The target was a bacterial PRTase associated wHTH domain-containing protein.

Target sequence: MKGSEKQVLNIIKELEQTDKESVAFKLGISIEYVAQICSILIKDGYIEEKPSGKFKLTLRGKKFTSSVKAKKPLVSI

Starting antibody Fv, numbered sequentially along each chain: VH: EVQLVQSGAEVKKPGSSVKVSCKASGYTSTNELISWVRQAPGQGLEWMGEINIASGSAYYAQKFQGRVTITADESTSTAYMELSSLRSEDTAVYYCARSKSFTPGLQYWGQGTLVTVSS VL: NFMLTQPHSVSESPGKTVTISCTRSSGSIDGDRLQWYQQRPGSAPTTVIYRYNERPSGVPDRFSGSIDSSSNSASLTISGLKTEDEADYYCQSVDSSLDSWVFGGGTKLTVL

Computed backbone of the complex, before any changes:
Amino acid sequence: MKGSEKQVLNIIKELEQTDKESVAFKLGISIEYVAQICSILIKDGYIEEKPSGKFKLTLRGKKFTSSVKAKKPLVSI
Amino acid sequence: EVQLVQSGAEVKKPGSSVKVSCKASGYTSTNELISWVRQAPGQGLEWMGEINIASGSAYYAQKFQGRVTITADESTSTAYMELSSLRSEDTAVYYCARSKSFTPGLQYWGQGTLVTVSS
Amino acid sequence: NFMLTQPHSVSESPGKTVTISCTRSSGSIDGDRLQWYQQRPGSAPTTVIYRYNERPSGVPDRFSGSIDSSSNSASLTISGLKTEDEADYYCQSVDSSLDSWVFGGGTKLTVL
Repeated sequence: MKGSEKQVLNIIKELEQTDKESVAFKLGISIEYVAQICSILIKDGYIEEKPSGKFKLTLRGKKFTSSVKAKKPLVSI
Repeated sequence: EVQLVQSGAEVKKPGSSVKVSCKASGYTSTNELISWVRQAPGQGLEWMGEINIASGSAYYAQKFQGRVTITADESTSTAYMELSSLRSEDTAVYYCARSKSFTPGLQYWGQGTLVTVSS
Repeated sequence: NFMLTQPHSVSESPGKTVTISCTRSSGSIDGDRLQWYQQRPGSAPTTVIYRYNERPSGVPDRFSGSIDSSSNSASLTISGLKTEDEADYYCQSVDSSLDSWVFGGGTKLTVL
């Protein structure tokens, strides 16, 4: 998994009830780039997109994020 | 390009069920979301629910909870919508649709399936 | 939870500009989840605007969208009207509390 994919996945875990627009705002990058990353995470089975456009971690996503070193609870942009 | 081809028109009696199929052809992703939207004659669009073909995870509009079941067969890239306990007000054109990669909204629509419920 | 209210019908002459409104009844209008669809008679809908002001490939730039937070509404604007624009238009958003899509009631555009 690339560093950008890990960063997005961890933000989705941390923020709960977040979407690609909010992730883009927080990271200061385009919605299209976040959407490309999220498409990869969906394809690889780490997240699902709910009808609201909010993301849900899969069991695989939860296991992956729980196995990485803990990060600061607050992310500043 | 992606095409969505639906099963043919059906005539049903009240109290029965209908199952409409929607086959995605062309290049498709295993993570593709398929929505079901219906339209009664002379009326507006009504969202029924959606499914991810690869995972089989489905979500339903509250109005249809308990009467609609949306399923998928990943091996054939086909989604199904089954509506039970049919009433005359379920007479409508039923569409399947999906978004284009990375954009919200339904950019690809099937041709529609007319379901007529009459005694 | 919320409704999207559109005028039942609008009409305008070829070459002119028309604006179709879409007002959200409760909660703030969400441009990130605001789409417009065009449906010509006898055809499936097509998307003409997503994320309140973005155009899919192939949609002419005479279609544009906007949001007005003070009236809690979105607008679809079609300039340089052509007879082929005669159709029903639907706005659509998402109710996050129900995880459900919400369509507006639709607007019949007549080009006279």

Every structure and outcome below reflects a computed view of the interface, not a laboratory measurement.

## Variant 1: VH L33→A / VL R33→Y

VH L33 grazed target E49. VL R33 formed salt bridges with target D19 and E21 and hydrogen-bonded to the S52 backbone. Much weaker binding was computed for the double mutation than for the starting design, which remained the incumbent. No reliable pose emerged. Losing the arginine's charge pairing was a plausible cause, although the two mutations were not separated here.

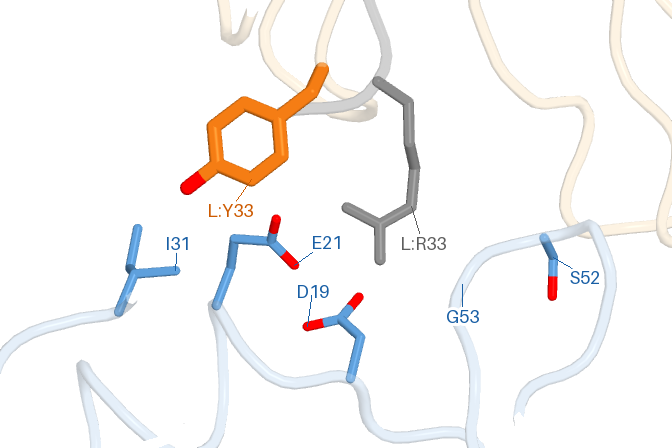
VL R33→Y overlaid on the earlier pose, with the old side chain gray, the new one orange, and target D19, E21 and S52 blue. The close-ups each come from a single predicted structure, whose polar contacts are dashed; the discussion ignores those that don't recur across predictions.

## Variant 2: VH Y59→F

VH Y59 lay against target K50 and P51. With its hydroxyl removed, binding was expected to be comparable, and the incumbent stayed. Phenylalanine kept the same packing, suggesting that the ring did most of the work. Elsewhere, VL R51 approached the like charge of target K20.

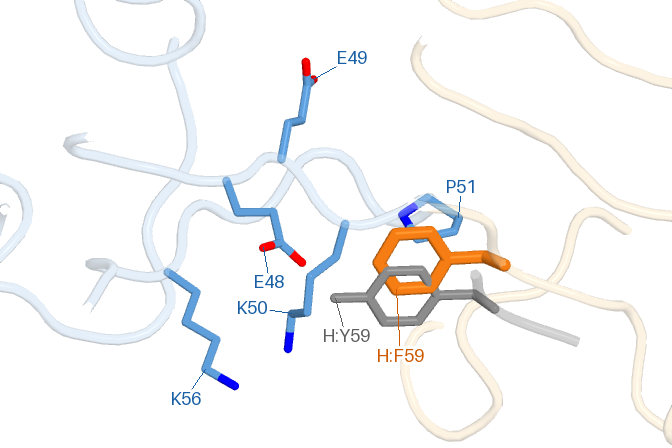
VH Y59→F beside target E48, K50 and P51.

## Variant 3: VH S57→G

VH S57, in CDR-H2, hydrogen-bonded to target E48. Checked in silico, the mutation made little difference and was not kept. Glycine made no persistent target contact, so the hydrogen bond was probably worth little, as is common where water competes for both partners.

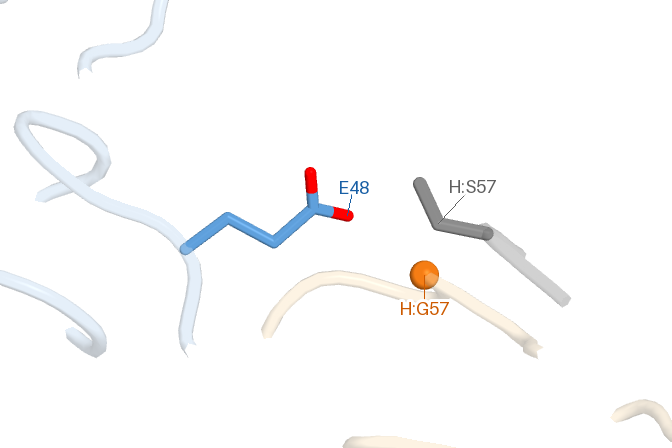
VH S57→G beside target E48.

## Variant 4: VH F102→G / VL R33→Q

VH F102, in CDR-H3, rested on the helical target residues A35 and Q36, while VL R33 engaged target D19, E21 and S52. The predicted effect on binding was strongly detrimental, and the complex could not be placed with confidence. Glycine removed a packing surface and glutamine removed a charge; either or both could have been responsible.

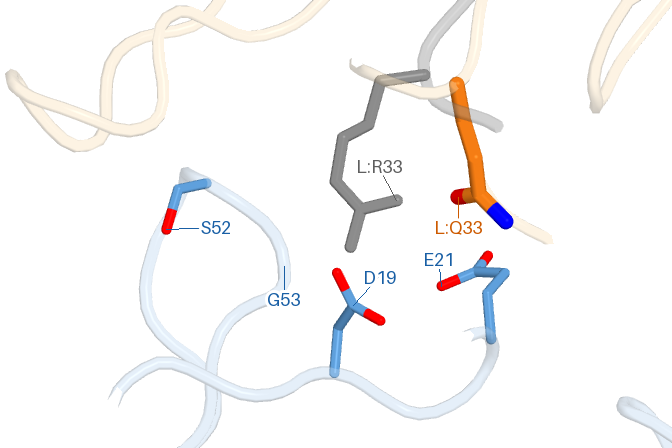
VL R33→Q overlaid on the earlier pose, near target D19, E21 and S52.

## Variant 5: VL D99→W

VL D99, in CDR-L3, formed a salt bridge with target K50, lay against K50 and P51, and hydrogen-bonded to S52, including its backbone. Computed binding was far weaker with tryptophan, and no dependable pose was found. The bulky, neutral indole probably could not replace a small carboxylate at this polar site.

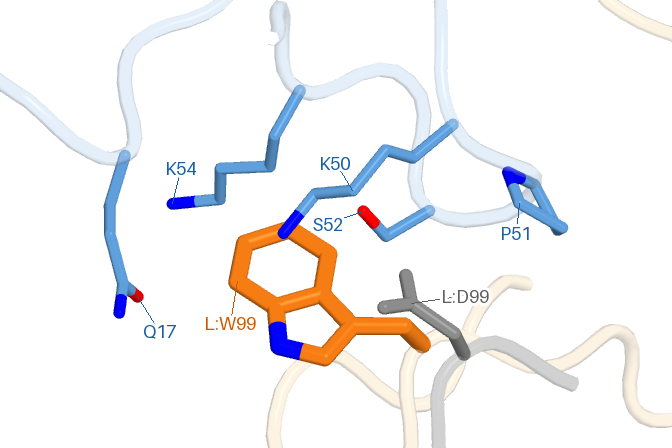
VL D99→W overlaid on the earlier pose, near target K50, P51 and S52.

## Variant 6: VH E50→D

VH E50, in CDR-H2, touched target P51. With aspartate in its place, binding was expected to be poorer. The pose was uncertain, so no new contacts could be assigned. Because the charge was preserved, the shorter reach of the side chain was a likely explanation.

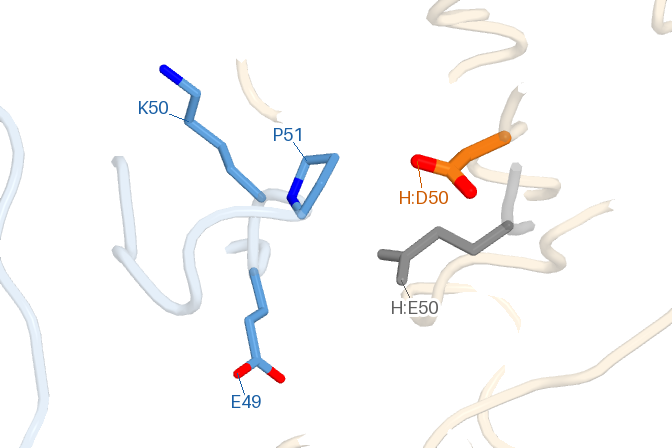
VH E50→D beside target E49, K50 and P51.

## Variant 7: VL R33→Y / VL D99→W

VL R33 paired with target D19 and E21, VL D99 paired with target K50, and both hydrogen-bonded to the target backbone at S52. In silico, replacing them together looked like a major downgrade, without a credible pose. The aromatic rings presumably could not compensate for the lost charge pairing around this loop.

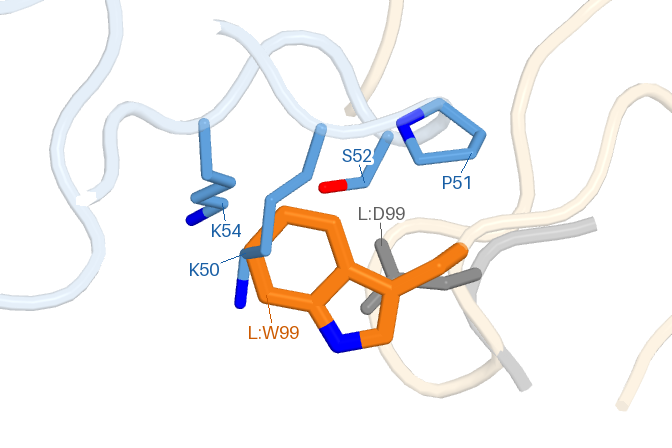
VL D99→W overlaid on the earlier pose, with target K50, P51, S52 and K54.

## Variant 8: VL R33→Y

Here the CDR-L1 arginine that held target D19, E21 and S52 was replaced alone. The modelled effect on binding was severely detrimental, and the pose was unresolved. This mutation therefore sufficed for a large loss without its partners from variants 1 and 7. Since the glutamine variant had also fared badly, the acidic patch appeared to need a positive charge, beyond mere hydrogen-bonding capacity.

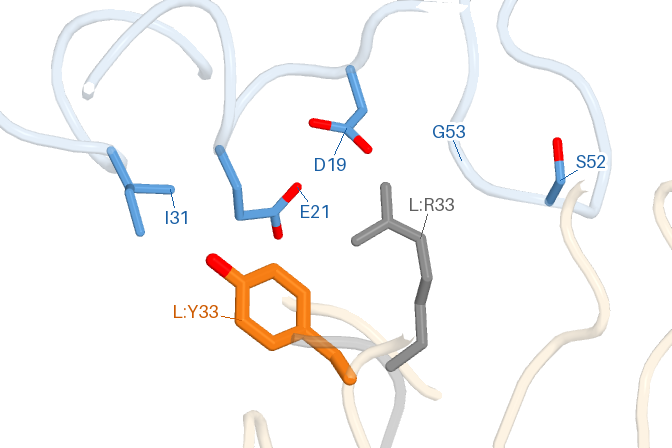
VL R33→Y overlaid on the earlier pose, with target D19, E21, I31 and S52.

## Variant 9: VH E50→W / VH Y59→F

Both original residues touched target P51, and VH Y59 also met target K50. Essentially unaltered binding was computed for the pair, so the starting design stayed. VH W50 spread across target E49, K50 and P51, VH F59 preserved its ring contacts, and VL W101 joined the packing around the proline. Taken with the aspartate result, this suggested that reach mattered more than charge at VH position 50.

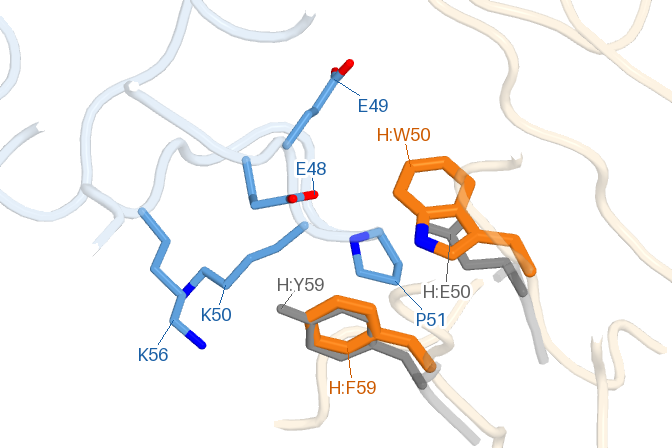
VH E50→W / VH Y59→F beside target E49, K50 and P51.

## Variant 10: VH Y59→H / VL D32→G

VH Y59 covered target K50 and P51, while VL D32, in CDR-L1, lay against target E21. With both mutations made, binding was expected to be much poorer. No trustworthy pose was obtained. The smaller, more polar histidine may have packed less well than tyrosine or phenylalanine, or glycine may have loosened the loop bearing VL R33.

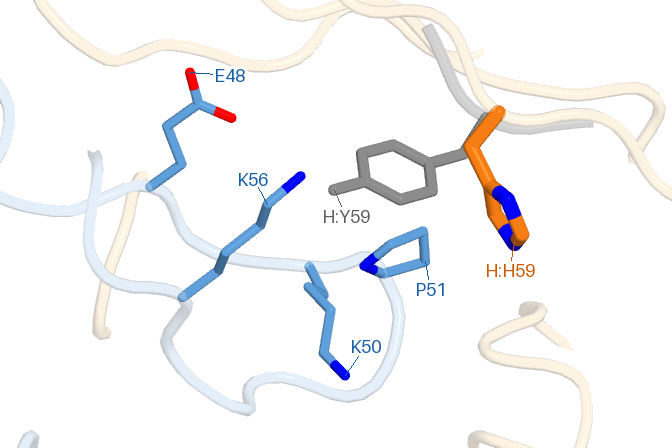
VH Y59→H overlaid on the earlier pose, near target E48, K50 and P51.

## Variant 11: VH F102→L

VH F102 sat against the target helix at A35 and Q36. Examined in silico, leucine looked like an upgrade, and this variant became the incumbent. VH L102 contacted target A35, C38, S39, I42 and F55, and its backbone hydrogen-bonded to target E49. The branched side chain probably fitted this largely nonpolar patch better than a flat ring.

Elsewhere, VH N31 gained a hydrogen bond to target S39, and VL R51 eased away from target I31. VL R33 lost its packing against target D19 and approached the positively charged K20.

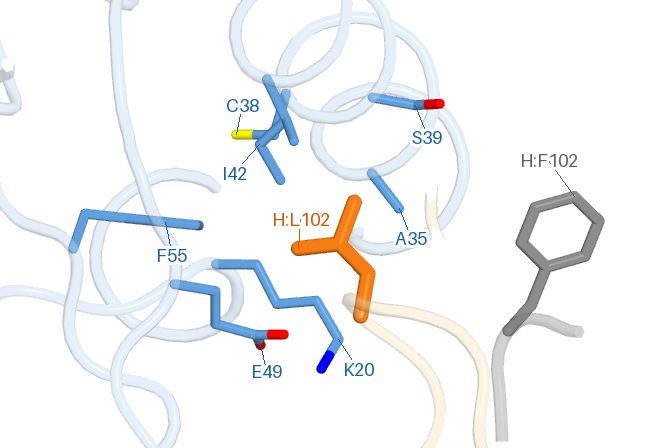
VH F102→L, with the old binder overlaid on the new pose, among target A35, C38, I42 and F55.

## Variant 12: VH L102→R

The incumbent's leucine occupied the patch around target C38, I42 and F55. The predicted effect of arginine on binding was detrimental, and leucine was retained. VH R102 packed only against target A35 and Q36, as phenylalanine had, and VL D99 lost its hydrogen bond to the target S52 backbone. A long, charged side chain was probably ill suited to the nonpolar patch.

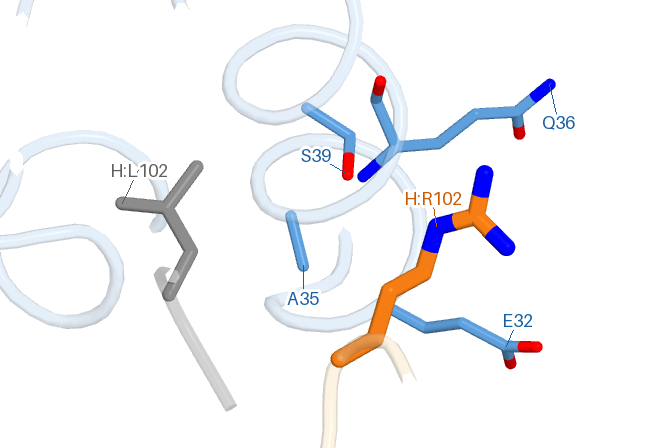
VH L102→R, with the old binder overlaid on the new pose, near target E32, A35 and Q36.

## Variant 13: VL R51→N / VL V94→I

VL R51, in CDR-L2, brushed target E21 and I31, and VL V94, in CDR-L3, rested on target S52. Much weaker binding was computed for the pair. VL N51 had no lasting target contact, whereas VL I94 touched target P51 and S52. The pose shifted, separating VH W47 from target P51 and VL D32 from target E21. Lost charge or added bulk could have caused the shift, but neither was tested alone.

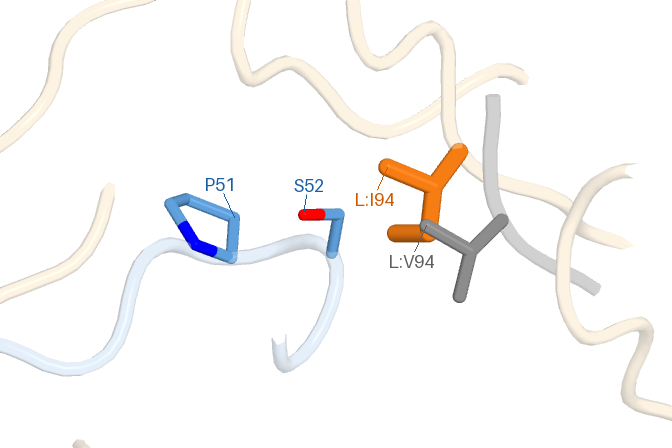
VL V94→I beside target P51 and S52.

## Variant 14: VH T30→D / VL R51→H

VH T30, in CDR-H1, made glancing contact with target K43, as VL R51 did with target E21 and I31. With both replaced, binding was predicted to be poorer. VH D30 still only grazed the lysine, while VL H51 settled against target E21. VH N31 lost its hydrogen bond to target S39, and VL D32 withdrew from target E21. As in variant 13, removing a positive charge near that glutamate may have hurt, though the cause was not isolated.

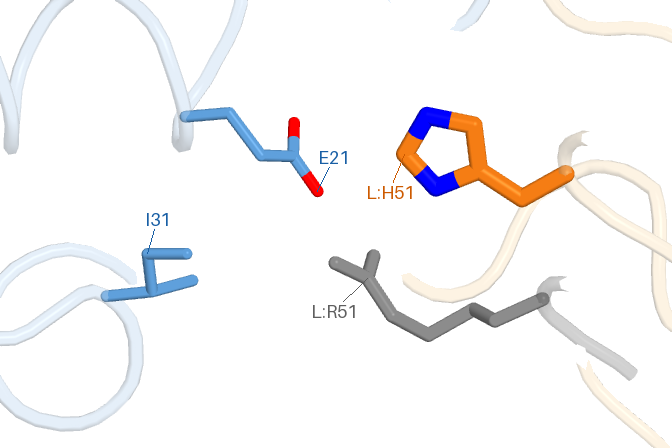
VL R51→H beside target E21 and I31.

## Variant 15: VH L33→I / VL S96→D

VH L33 had no stable target contact in the incumbent, and VL S96, in CDR-L3, skimmed target S52 and K54. In silico, the pair looked like a large upgrade, and both mutations were kept. VL D96 formed salt bridges with target K50 and K54 and hydrogen-bonded to S52, while VH I33 lightly touched target E49.

Elsewhere, framework residue VH E74 gained a salt bridge to target K43, and VL R33 met target K54. VH L102 left target A35, C38 and S39 and reached E32. The aspartate's pairing with the lysines offered the most direct explanation, but the isoleucine could also have contributed by adjusting the fit.

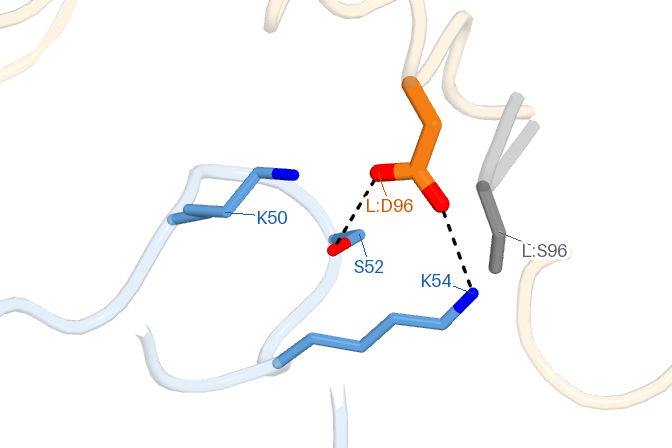
VL S96→D beside target K50, S52 and K54.

## What the predictions favored

The best design carried VH L33→I / VH F102→L / VL S96→D. It was predicted to bind far better than the starting design, with moderate confidence in the modelled interface.

Final sequence: VH: EVQLVQSGAEVKKPGSSVKVSCKASGYTSTNEIISWVRQAPGQGLEWMGEINIASGSAYYAQKFQGRVTITADESTSTAYMELSSLRSEDTAVYYCARSKSLTPGLQYWGQGTLVTVSS VL: NFMLTQPHSVSESPGKTVTISCTRSSGSIDGDRLQWYQQRPGSAPTTVIYRYNERPSGVPDRFSGSIDSSSNSASLTISGLKTEDEADYYCQSVDDSLDSWVFGGGTKLTVL

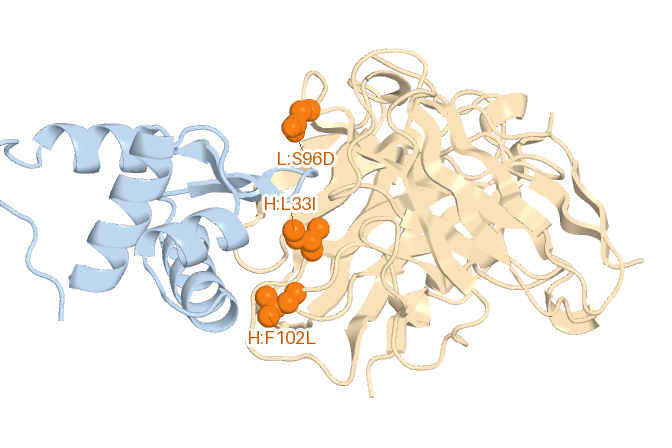
The final complex, with the target pale blue, the binder pale orange, and the side chains of VH I33, VH L102 and VL D96 as orange spheres.

The predictions favored complementary charges around the target segment from K50 to K54. Small acidic side chains at VL 96 and 99 paired with its lysines, while arginines at VL 33 and 51 met target D19 and E21, respectively. Target P51 was surrounded by VH W47, E50 and Y59 and by VL V94, with VL W101 hydrogen-bonding to its backbone.

On the VH side, the predictions preferred leucine to phenylalanine or arginine at 102, although its contacts depended on context and ended at target K20 and E32. Glutamate or tryptophan served at VH 50, tyrosine or phenylalanine served at VH 59, and the VH S57 side chain was dispensable.

The clearest changes to avoid were aromatic replacements for VL R33 or D99, shortening VH E50, and arginine at VH 102. Evidence from paired mutations also argued, less firmly, for keeping VL R51.